The target was a DUF1367 family protein from Burkholderiales; the sequence used may be just one domain of it. Its site combined helical surface, short strands and their connecting loops, and the binder was an 89-residue helical minibinder. All structures here were modelled, and every effect on binding was judged from those models rather than measured.

Target sequence: MSKVVITKDRQGKLCGLDPAGQRAYAKWRKLVLDLPVGQTLTFSYRLARSPRHHRLFFAKLQELLRRTEAFQVMDHLRHWVVMGAGYADFVPGVDGTPNAIPRSIDFDSLDEVEFSELHRAVDAFLWTERAHVALWPELSAQQRWDCMDSFMKTFER

Starting binder: MSEEEREERRRRREELREKMKEELEEIKELLEEAKETGDLELLEKVAKAIFSFGKSLRISLNSPPIMTIALDVMWDIRQLYEKLKKEQQ

Predicted starting complex, target first:
Amino acid sequence: MSKVVITKDRQGKLCGLDPAGQRAYAKWRKLVLDLPVGQTLTFSYRLARSPRHHRLFFAKLQELLRRTEAFQVMDHLRHWVVMGAGYADFVPGVDGTPNAIPRSIDFDSLDEVEFSELHRAVDAFLWTERAHVALWPELSAQQRWDCMDSFMKTFER
Amino acid sequence: MSEEEREERRRRREELREKMKEELEEIKELLEEAKETGDLELLEKVAKAIFSFGKSLRISLNSPPIMTIALDVMWDIRQLYEKLKKEQQ
């Protein structure tokens, strides 16, 4: 399966996005131009967007990162919430016991329905006691709940 | 695909969802027994069961809500396993 990113330059001419993308575009263009008479080609497309919802989600994780000492790297926190939300694969651990890894998710490729489902699942995970204990192991159960409630209210309207 | 085929697929998915929830509950019951008895051999059987369950779920339903419950069970198994291994030393 091939992925081709197509854009227009300042003159309105179709092109690839960068040097590597230009090679993919050229291959795609040749495939289309060389299509024999009477043959068909099917393809799928997606308009790349940077939706406000995506930015809100990552801003939300950035704030959570600031409020906990459990994680110092955004990618670690992001992978953790994805796995906690149930987007995971079971794998053997290095010691042979069962373990899990987060499912690889290309956030730029999710449509709004898929992203909303992910975000909702992440929120549900963050409201679990297990998540609270992991984020604030030094606090009491009531203090942990208060921290999560305060955090969530920052992003409510 | 016909309307009848679409309805049949939906019914089969709902049946599979209920079956997998029942299987997960059975695994949770065995885990509670392992907690009460401290039986490491039983715990190893439970760990094998949850691992197979998680792989089957991922391939069939791929349900994040059911997977979150399965992950909680797996975490409890790992914690109990570490506790029991320490007690054997």

At the start, the binder's second and third helices lay against the site. Binder residues Phe51, Met67, Leu71 and Met74 gathered around the target's Phe90. The binder's Arg58 formed a salt bridge with target Asp89, and its Asp72 and Asp76 paired with target Arg130. Each variant was compared with the baseline, the best design up to that point, and all swaps were in the binder.

## Variant 1: position 62

Swapping asparagine 62 to tyrosine was predicted to be very harmful. Asn62, in the loop between the two helices, had hydrogen bonded to the target's Arg103. The variant had no reliable modelled placement, so its contacts could not be read. A bulky ring may have been a poor substitute for a short amide in this turn.

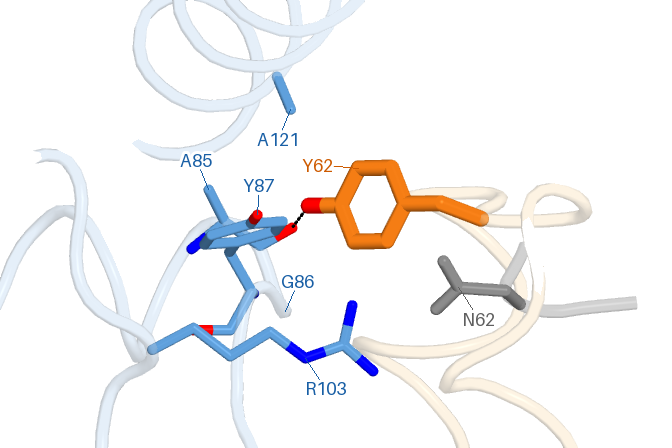
Asparagine 62 to tyrosine near target Gly86, Tyr87 and Arg103, with the old side chain in gray, the new one in orange and target residues in blue. Here and below, any dashes link polar atoms that lie close in one sampled model; the discussion ignores those that don't recur across predictions.

## Variant 2: position 70

With alanine 70 to leucine, predicted affinity was lower. Ala70, on the third helix, had only grazed the target's Phe90. The model could not place the variant with confidence, and one possibility was that leucine needed more room than this spot offered.

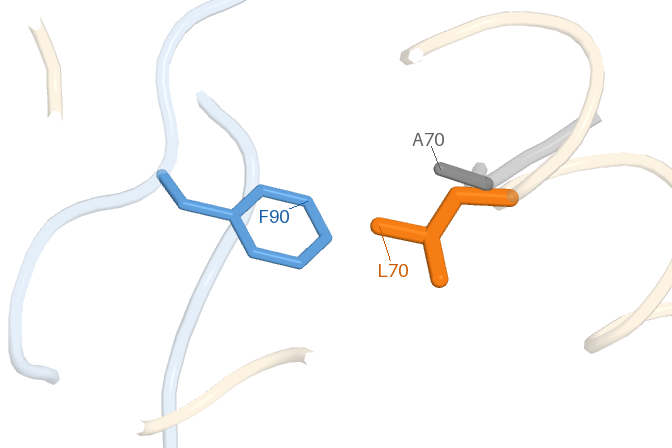
Alanine 70 to leucine beside target Phe90.

## Variant 3: position 50

Changing isoleucine 50 to methionine gave a much lower predicted affinity. Ile50, on the second helix, had also made only glancing contact with target Phe90, and again no dependable complex emerged. So slight a contact did not explain the loss; the branched side chain may have supported the binder's own packing.

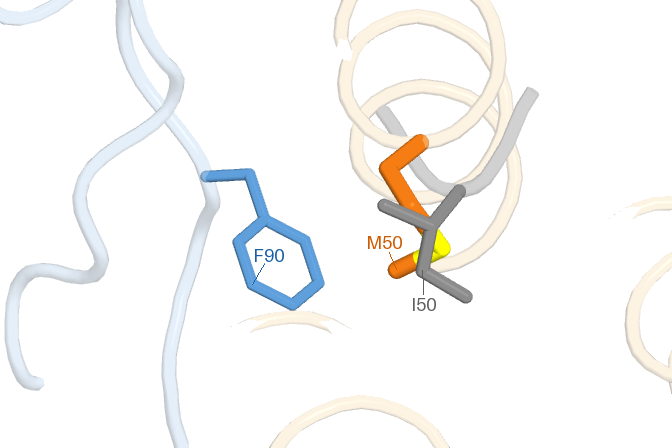
Isoleucine 50 to methionine beside target Phe90.

## Variant 4: positions 51, 54 and 64

Phenylalanine 51 to tryptophan, glycine 54 to valine and proline 64 to valine were together predicted to be very harmful. On the second helix, Phe51 had rested against target Phe90, Val91, Pro92 and Pro98, while Gly54 had brushed Phe90. Pro64, early in the third helix, had lain against target Gly86 and Tyr87. The variant's position on the target was uncertain. Crowding near Phe90 or loss of the rigid proline could have contributed, but no swap could be singled out.

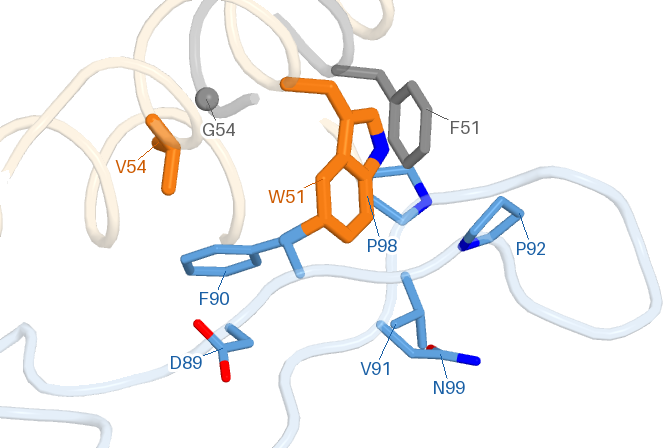
Phenylalanine 51 to tryptophan and glycine 54 to valine near target Phe90, Val91, Pro92 and Pro98.

## Variant 5: position 72

Aspartate 72 to tryptophan was predicted to be helpful, and the variant became the baseline. On the third helix, Asp72's salt bridge to target Arg130 gave way to Trp72 packing against Arg130 and Thr128. An indole can lie along an arginine side chain, which may have compensated for the lost charge pair. Elsewhere, binder Thr68 traded contact with target Ala85 for a hydrogen bond to the backbone of Gly86. Binder Ala47 left target Pro98, and binder Arg78 lost a hydrogen bond to target Thr97.

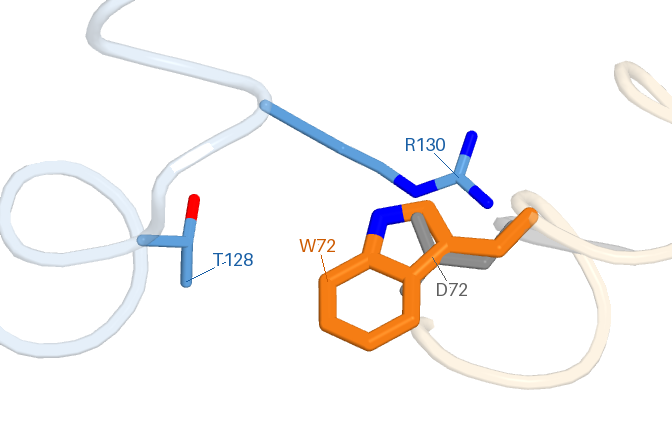
Aspartate 72 to tryptophan beside target Thr128 and Arg130.

## Variant 6: position 51

Phenylalanine 51 to glutamate was predicted to be essentially neutral and was not kept. Glu51 retained contact with target Pro98 but gave up Phe90, Val91 and Pro92. Binder Leu71 also lost target Met83, while binder Ala47 regained target Pro98, and binder Arg78 and Tyr81 engaged target Thr97. These gains may have offset the losses, or the ring mattered less than its contacts suggested.

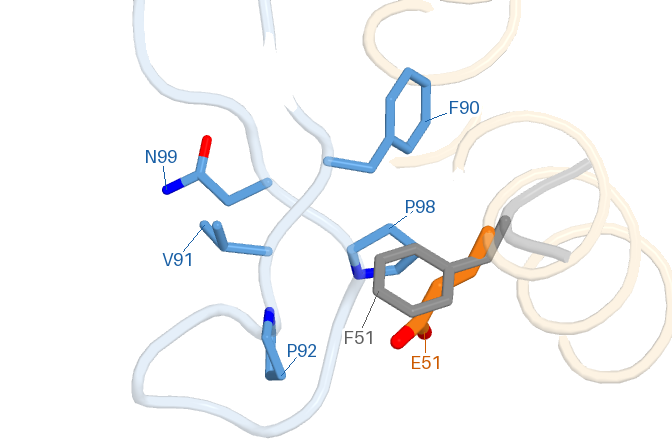
Phenylalanine 51 to glutamate near target Phe90, Val91, Pro92 and Pro98.

## Variant 7: position 74

Predicted affinity rose with methionine 74 to leucine, which was carried forward alongside Trp72. From the third helix, Met74 had touched target Phe90, Pro98, Asn99 and Ala100; Leu74 kept all but Ala100. The improvement therefore came with no added contact. A compact, less flexible hydrophobic side chain may simply have settled more easily against these strand residues.

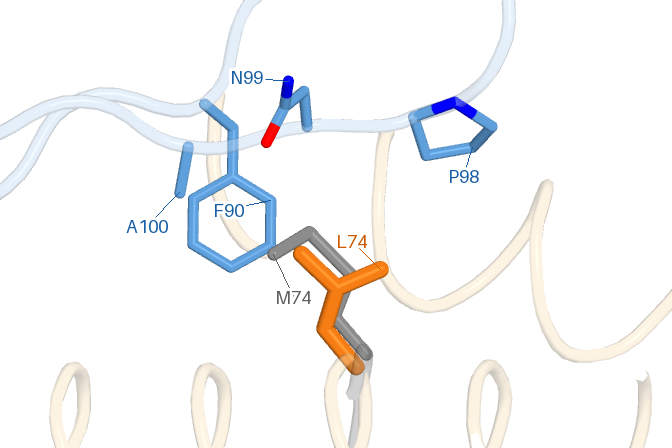
Methionine 74 to leucine against target Phe90, Pro98, Asn99 and Ala100.

## Variant 8: positions 51, 58 and 72

Combining phenylalanine 51 to tyrosine, arginine 58 to glutamate and tryptophan 72 to glutamate sharply lowered predicted affinity. Tyr51 kept the old ring's contacts except target Pro92. On the second helix, Glu58 replaced the salt bridge to target Asp89 with a close approach of like charges and lost contact with target Arg103. Glu72 hardly reached target Arg130, where tryptophan had packed. Repulsion at Asp89 was a plausible cause, although the swaps were not separated here, and all were dropped.

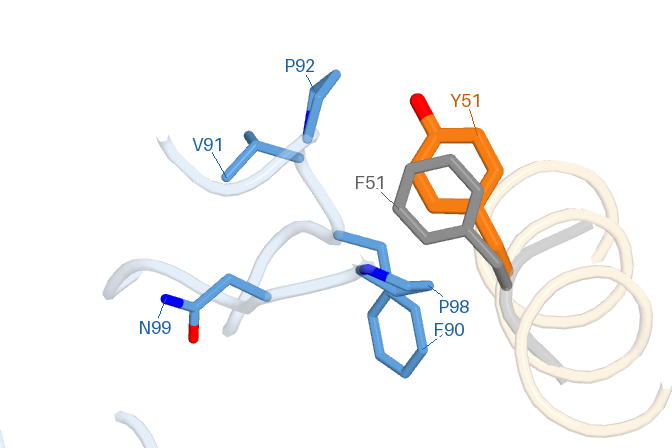
Phenylalanine 51 to tyrosine, one of this variant's swaps, near target Phe90, Val91, Pro92 and Pro98.

## Variant 9: positions 55, 71 and 76

The set of lysine 55 to serine, leucine 71 to valine and aspartate 76 to asparagine was predicted to be very harmful. Lys55, on the second helix, had lightly touched target Phe90. On the third, Leu71 had contacted target Met83, Ala88 and Phe90, and Asp76 had paired with target Arg130. Neutral asparagine could not supply that salt bridge, but with no trustworthy model of the complex and several swaps at once, the cause stayed open.

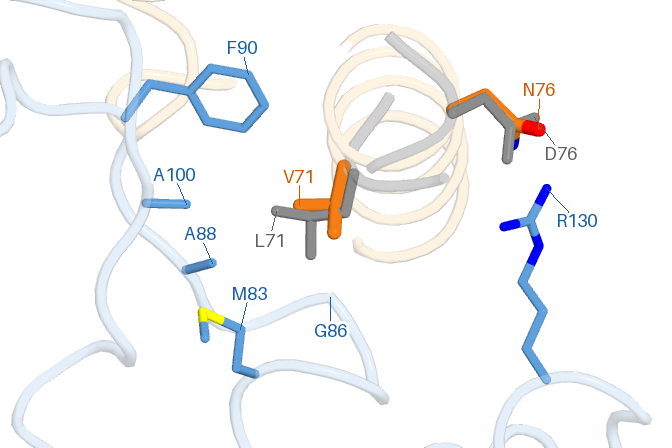
Leucine 71 to valine and aspartate 76 to asparagine, laid onto the earlier design's pose, near target Met83, Ala88, Phe90 and Arg130.

## Variant 10: position 51

On its own, phenylalanine 51 to tyrosine was predicted to be harmless but no real improvement, so the baseline stood. The ring stayed on target Phe90, Val91 and Pro98 and lost Pro92, while binder Lys55 settled against Phe90. This tolerance for a hydroxyl suggested that the loss in variant 8 had involved the swaps at 58 or 72.

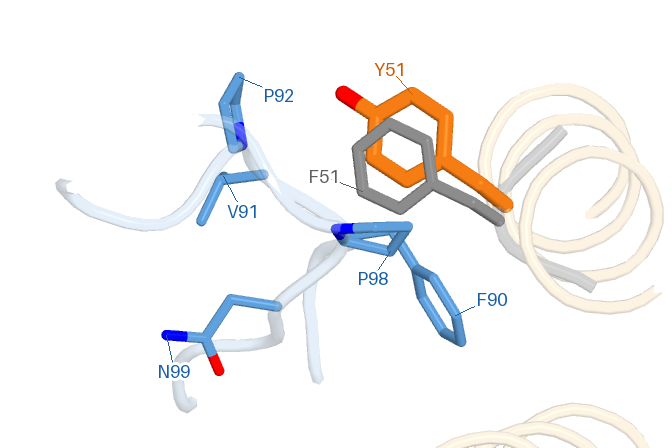
Phenylalanine 51 to tyrosine near target Phe90, Val91, Pro92 and Pro98.

## Variant 11: positions 51, 72 and 79

Phenylalanine 51 to tyrosine, tryptophan 72 to aspartate and glutamine 79 to glutamate together raised predicted affinity, and all entered the baseline. This time Tyr51 kept all the old ring's contacts. Asp72 exchanged tryptophan's packing for the original salt bridge to target Arg130. Further along the third helix, Gln79 had made no lasting contact, whereas Glu79 also paired with Arg130. Binder Thr68 lost its hydrogen bonds to the backbone of target Gly84, Ala85 and Gly86, though it gained packing on Ala85.

A cluster of acids around the arginine could explain the gain, even though tryptophan had outdone aspartate at 72 earlier. Glu79 was never tested alone, so the credit belonged to the combination.

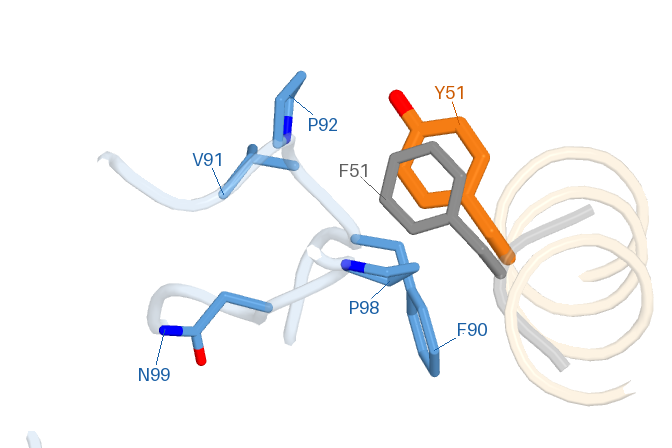
Phenylalanine 51 to tyrosine, one of the swaps made together here, beside target Phe90, Val91, Pro92 and Pro98.

## Variant 12: position 71

Leucine 71 to valine was predicted to be helpful and was kept. Val71 stayed on target Phe90 but no longer reached Met83 or Ala88. Binder Ala70 now packed against Phe90, binder Thr68 hydrogen bonded to the backbone of target Gly84, and binder Asp72 gained a backbone hydrogen bond with target Arg130. Binder Lys55, Thr68 and Trp75 each gave up some packing. The shorter side chain may have let the third helix sit closer. In variant 9, the accompanying swaps or the different baseline had presumably made the difference.

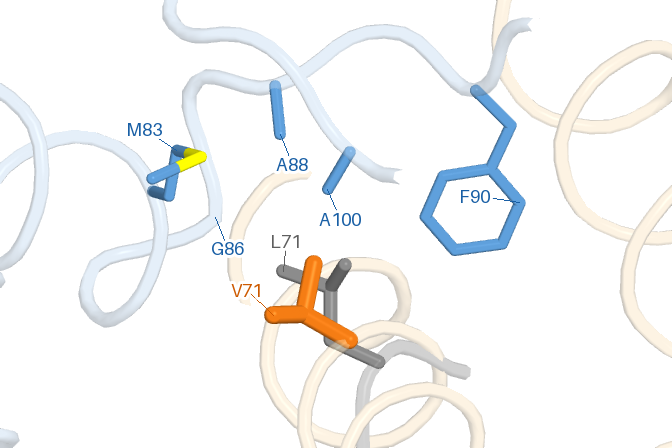
Leucine 71 to valine near target Met83, Ala88 and Phe90.

## Variant 13: position 74

Leucine 74 to phenylalanine was predicted to be very harmful. Phe74 touched the same target residues that Leu74 did in this baseline: Phe90, Pro98, Asn99 and Ala100. A helical turn away, however, binder Arg78 lost its salt bridge to target Asp95 and its packing and backbone hydrogen bond at Thr97, gaining a hydrogen bond to Asn99. The larger ring may have disturbed the fit there, consistent with compact leucine also having outdone methionine.

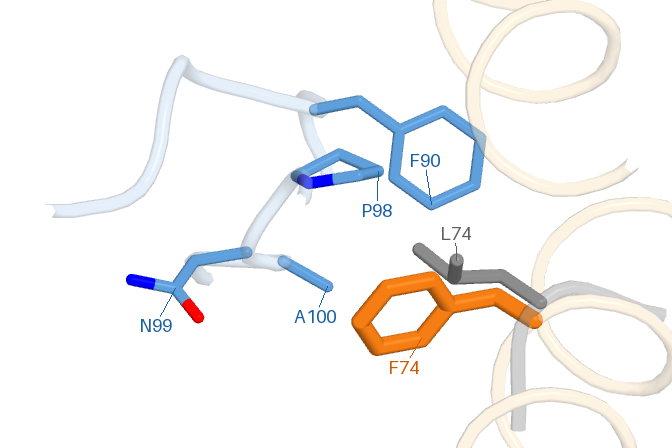
Leucine 74 to phenylalanine against target Phe90, Pro98, Asn99 and Ala100.

## Variant 14: position 58

Predicted affinity fell steeply with arginine 58 to aspartate. Arg58 had paired with target Asp89 and lain against target Arg103 despite their shared charge. Asp58 made no persistent contact with the target, and binder Arg78 lost packing on target Thr97 and Asn99. A short acid apparently offered neither the reach nor the charge to engage Asp89.

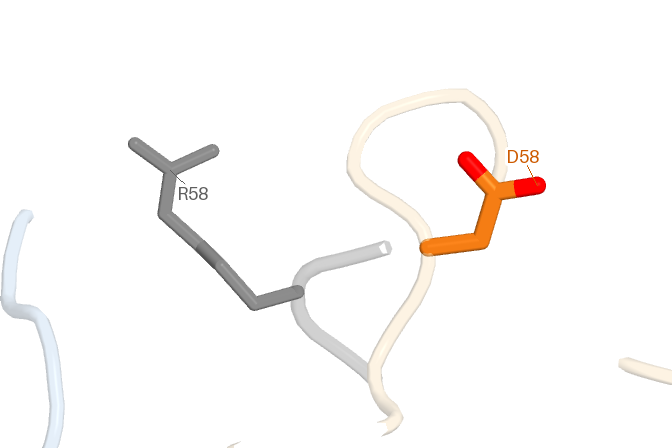
Arginine 58 to aspartate, with the old binder laid onto the new pose and no target residue close enough to be drawn.

## Variant 15: position 58

Arginine 58 to phenylalanine also gave a much lower predicted affinity. Phe58 lay against target Arg103 but lost Asp89, and binder Arg78 again lost packing on target Thr97 and Asn99. Since an uncharged ring fared poorly too, the missing salt bridge seemed a better general explanation at this position than repulsion alone.

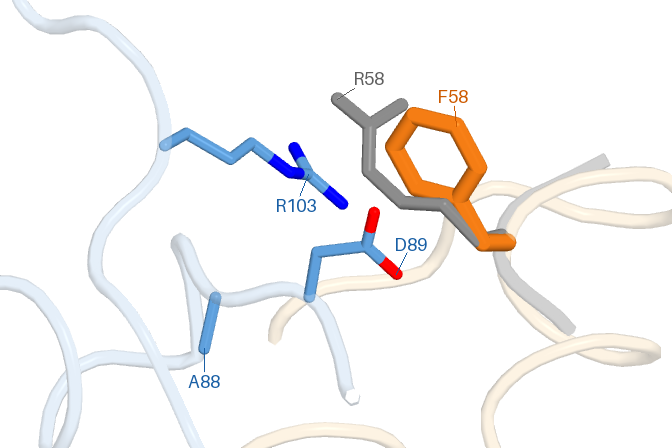
Arginine 58 to phenylalanine near target Ala88, Asp89 and Arg103.

## The overall best design

Variant 12 was the best design, with a confidently modelled interface and a predicted affinity far above that of the start. It carried Tyr51, Val71, Leu74 and Glu79, with position 72 back at its original aspartate.

Final binder: MSEEEREERRRRREELREKMKEELEEIKELLEEAKETGDLELLEKVAKAIYSFGKSLRISLNSPPIMTIAVDVLWDIRELYEKLKKEQQ

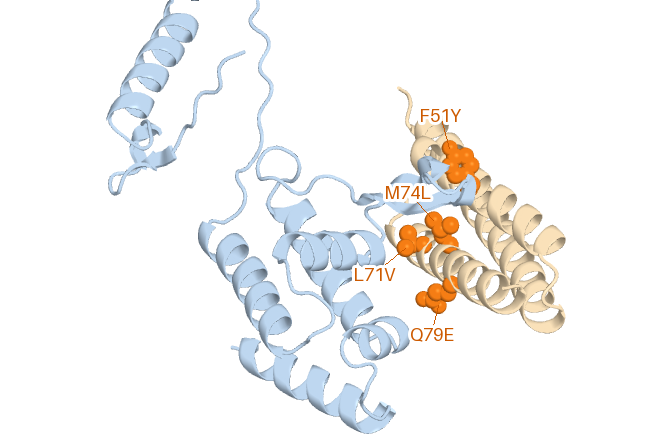
The whole final complex, with the target in pale blue, the binder in pale orange and side chains that differ from the start as orange spheres.

## What the predictions favored

The predictions favored compact hydrophobic side chains around the target's Phe90: alanine at binder position 70, valine at 71 and leucine at 74. Tyrosine or phenylalanine at 51 covered the target's Phe90, Val91, Pro92 and Pro98, although glutamate was tolerated there. Binder Trp75, never varied, lay against target Trp80, Met83, Gly84, Phe125 and Arg130 in the final model.

Around that core, they favored complementary charge: arginine at binder position 58 for target Asp89, and acids at 72, 76 and 79 for target Arg130, with tryptophan an alternative at 72 in an earlier baseline. Binder Asn62 hydrogen bonded to target Arg103, while the unvaried binder residues Thr68 and Arg78 held the target's backbone at Gly84 to Gly86 and at Thr97 and Pro98, with Arg78 also pairing with Asp95.

The changes to avoid, by these predictions, were extra bulk at binder positions 70 and 74, methionine at 50, tyrosine at 62, and an acid or aromatic ring in place of Arg58.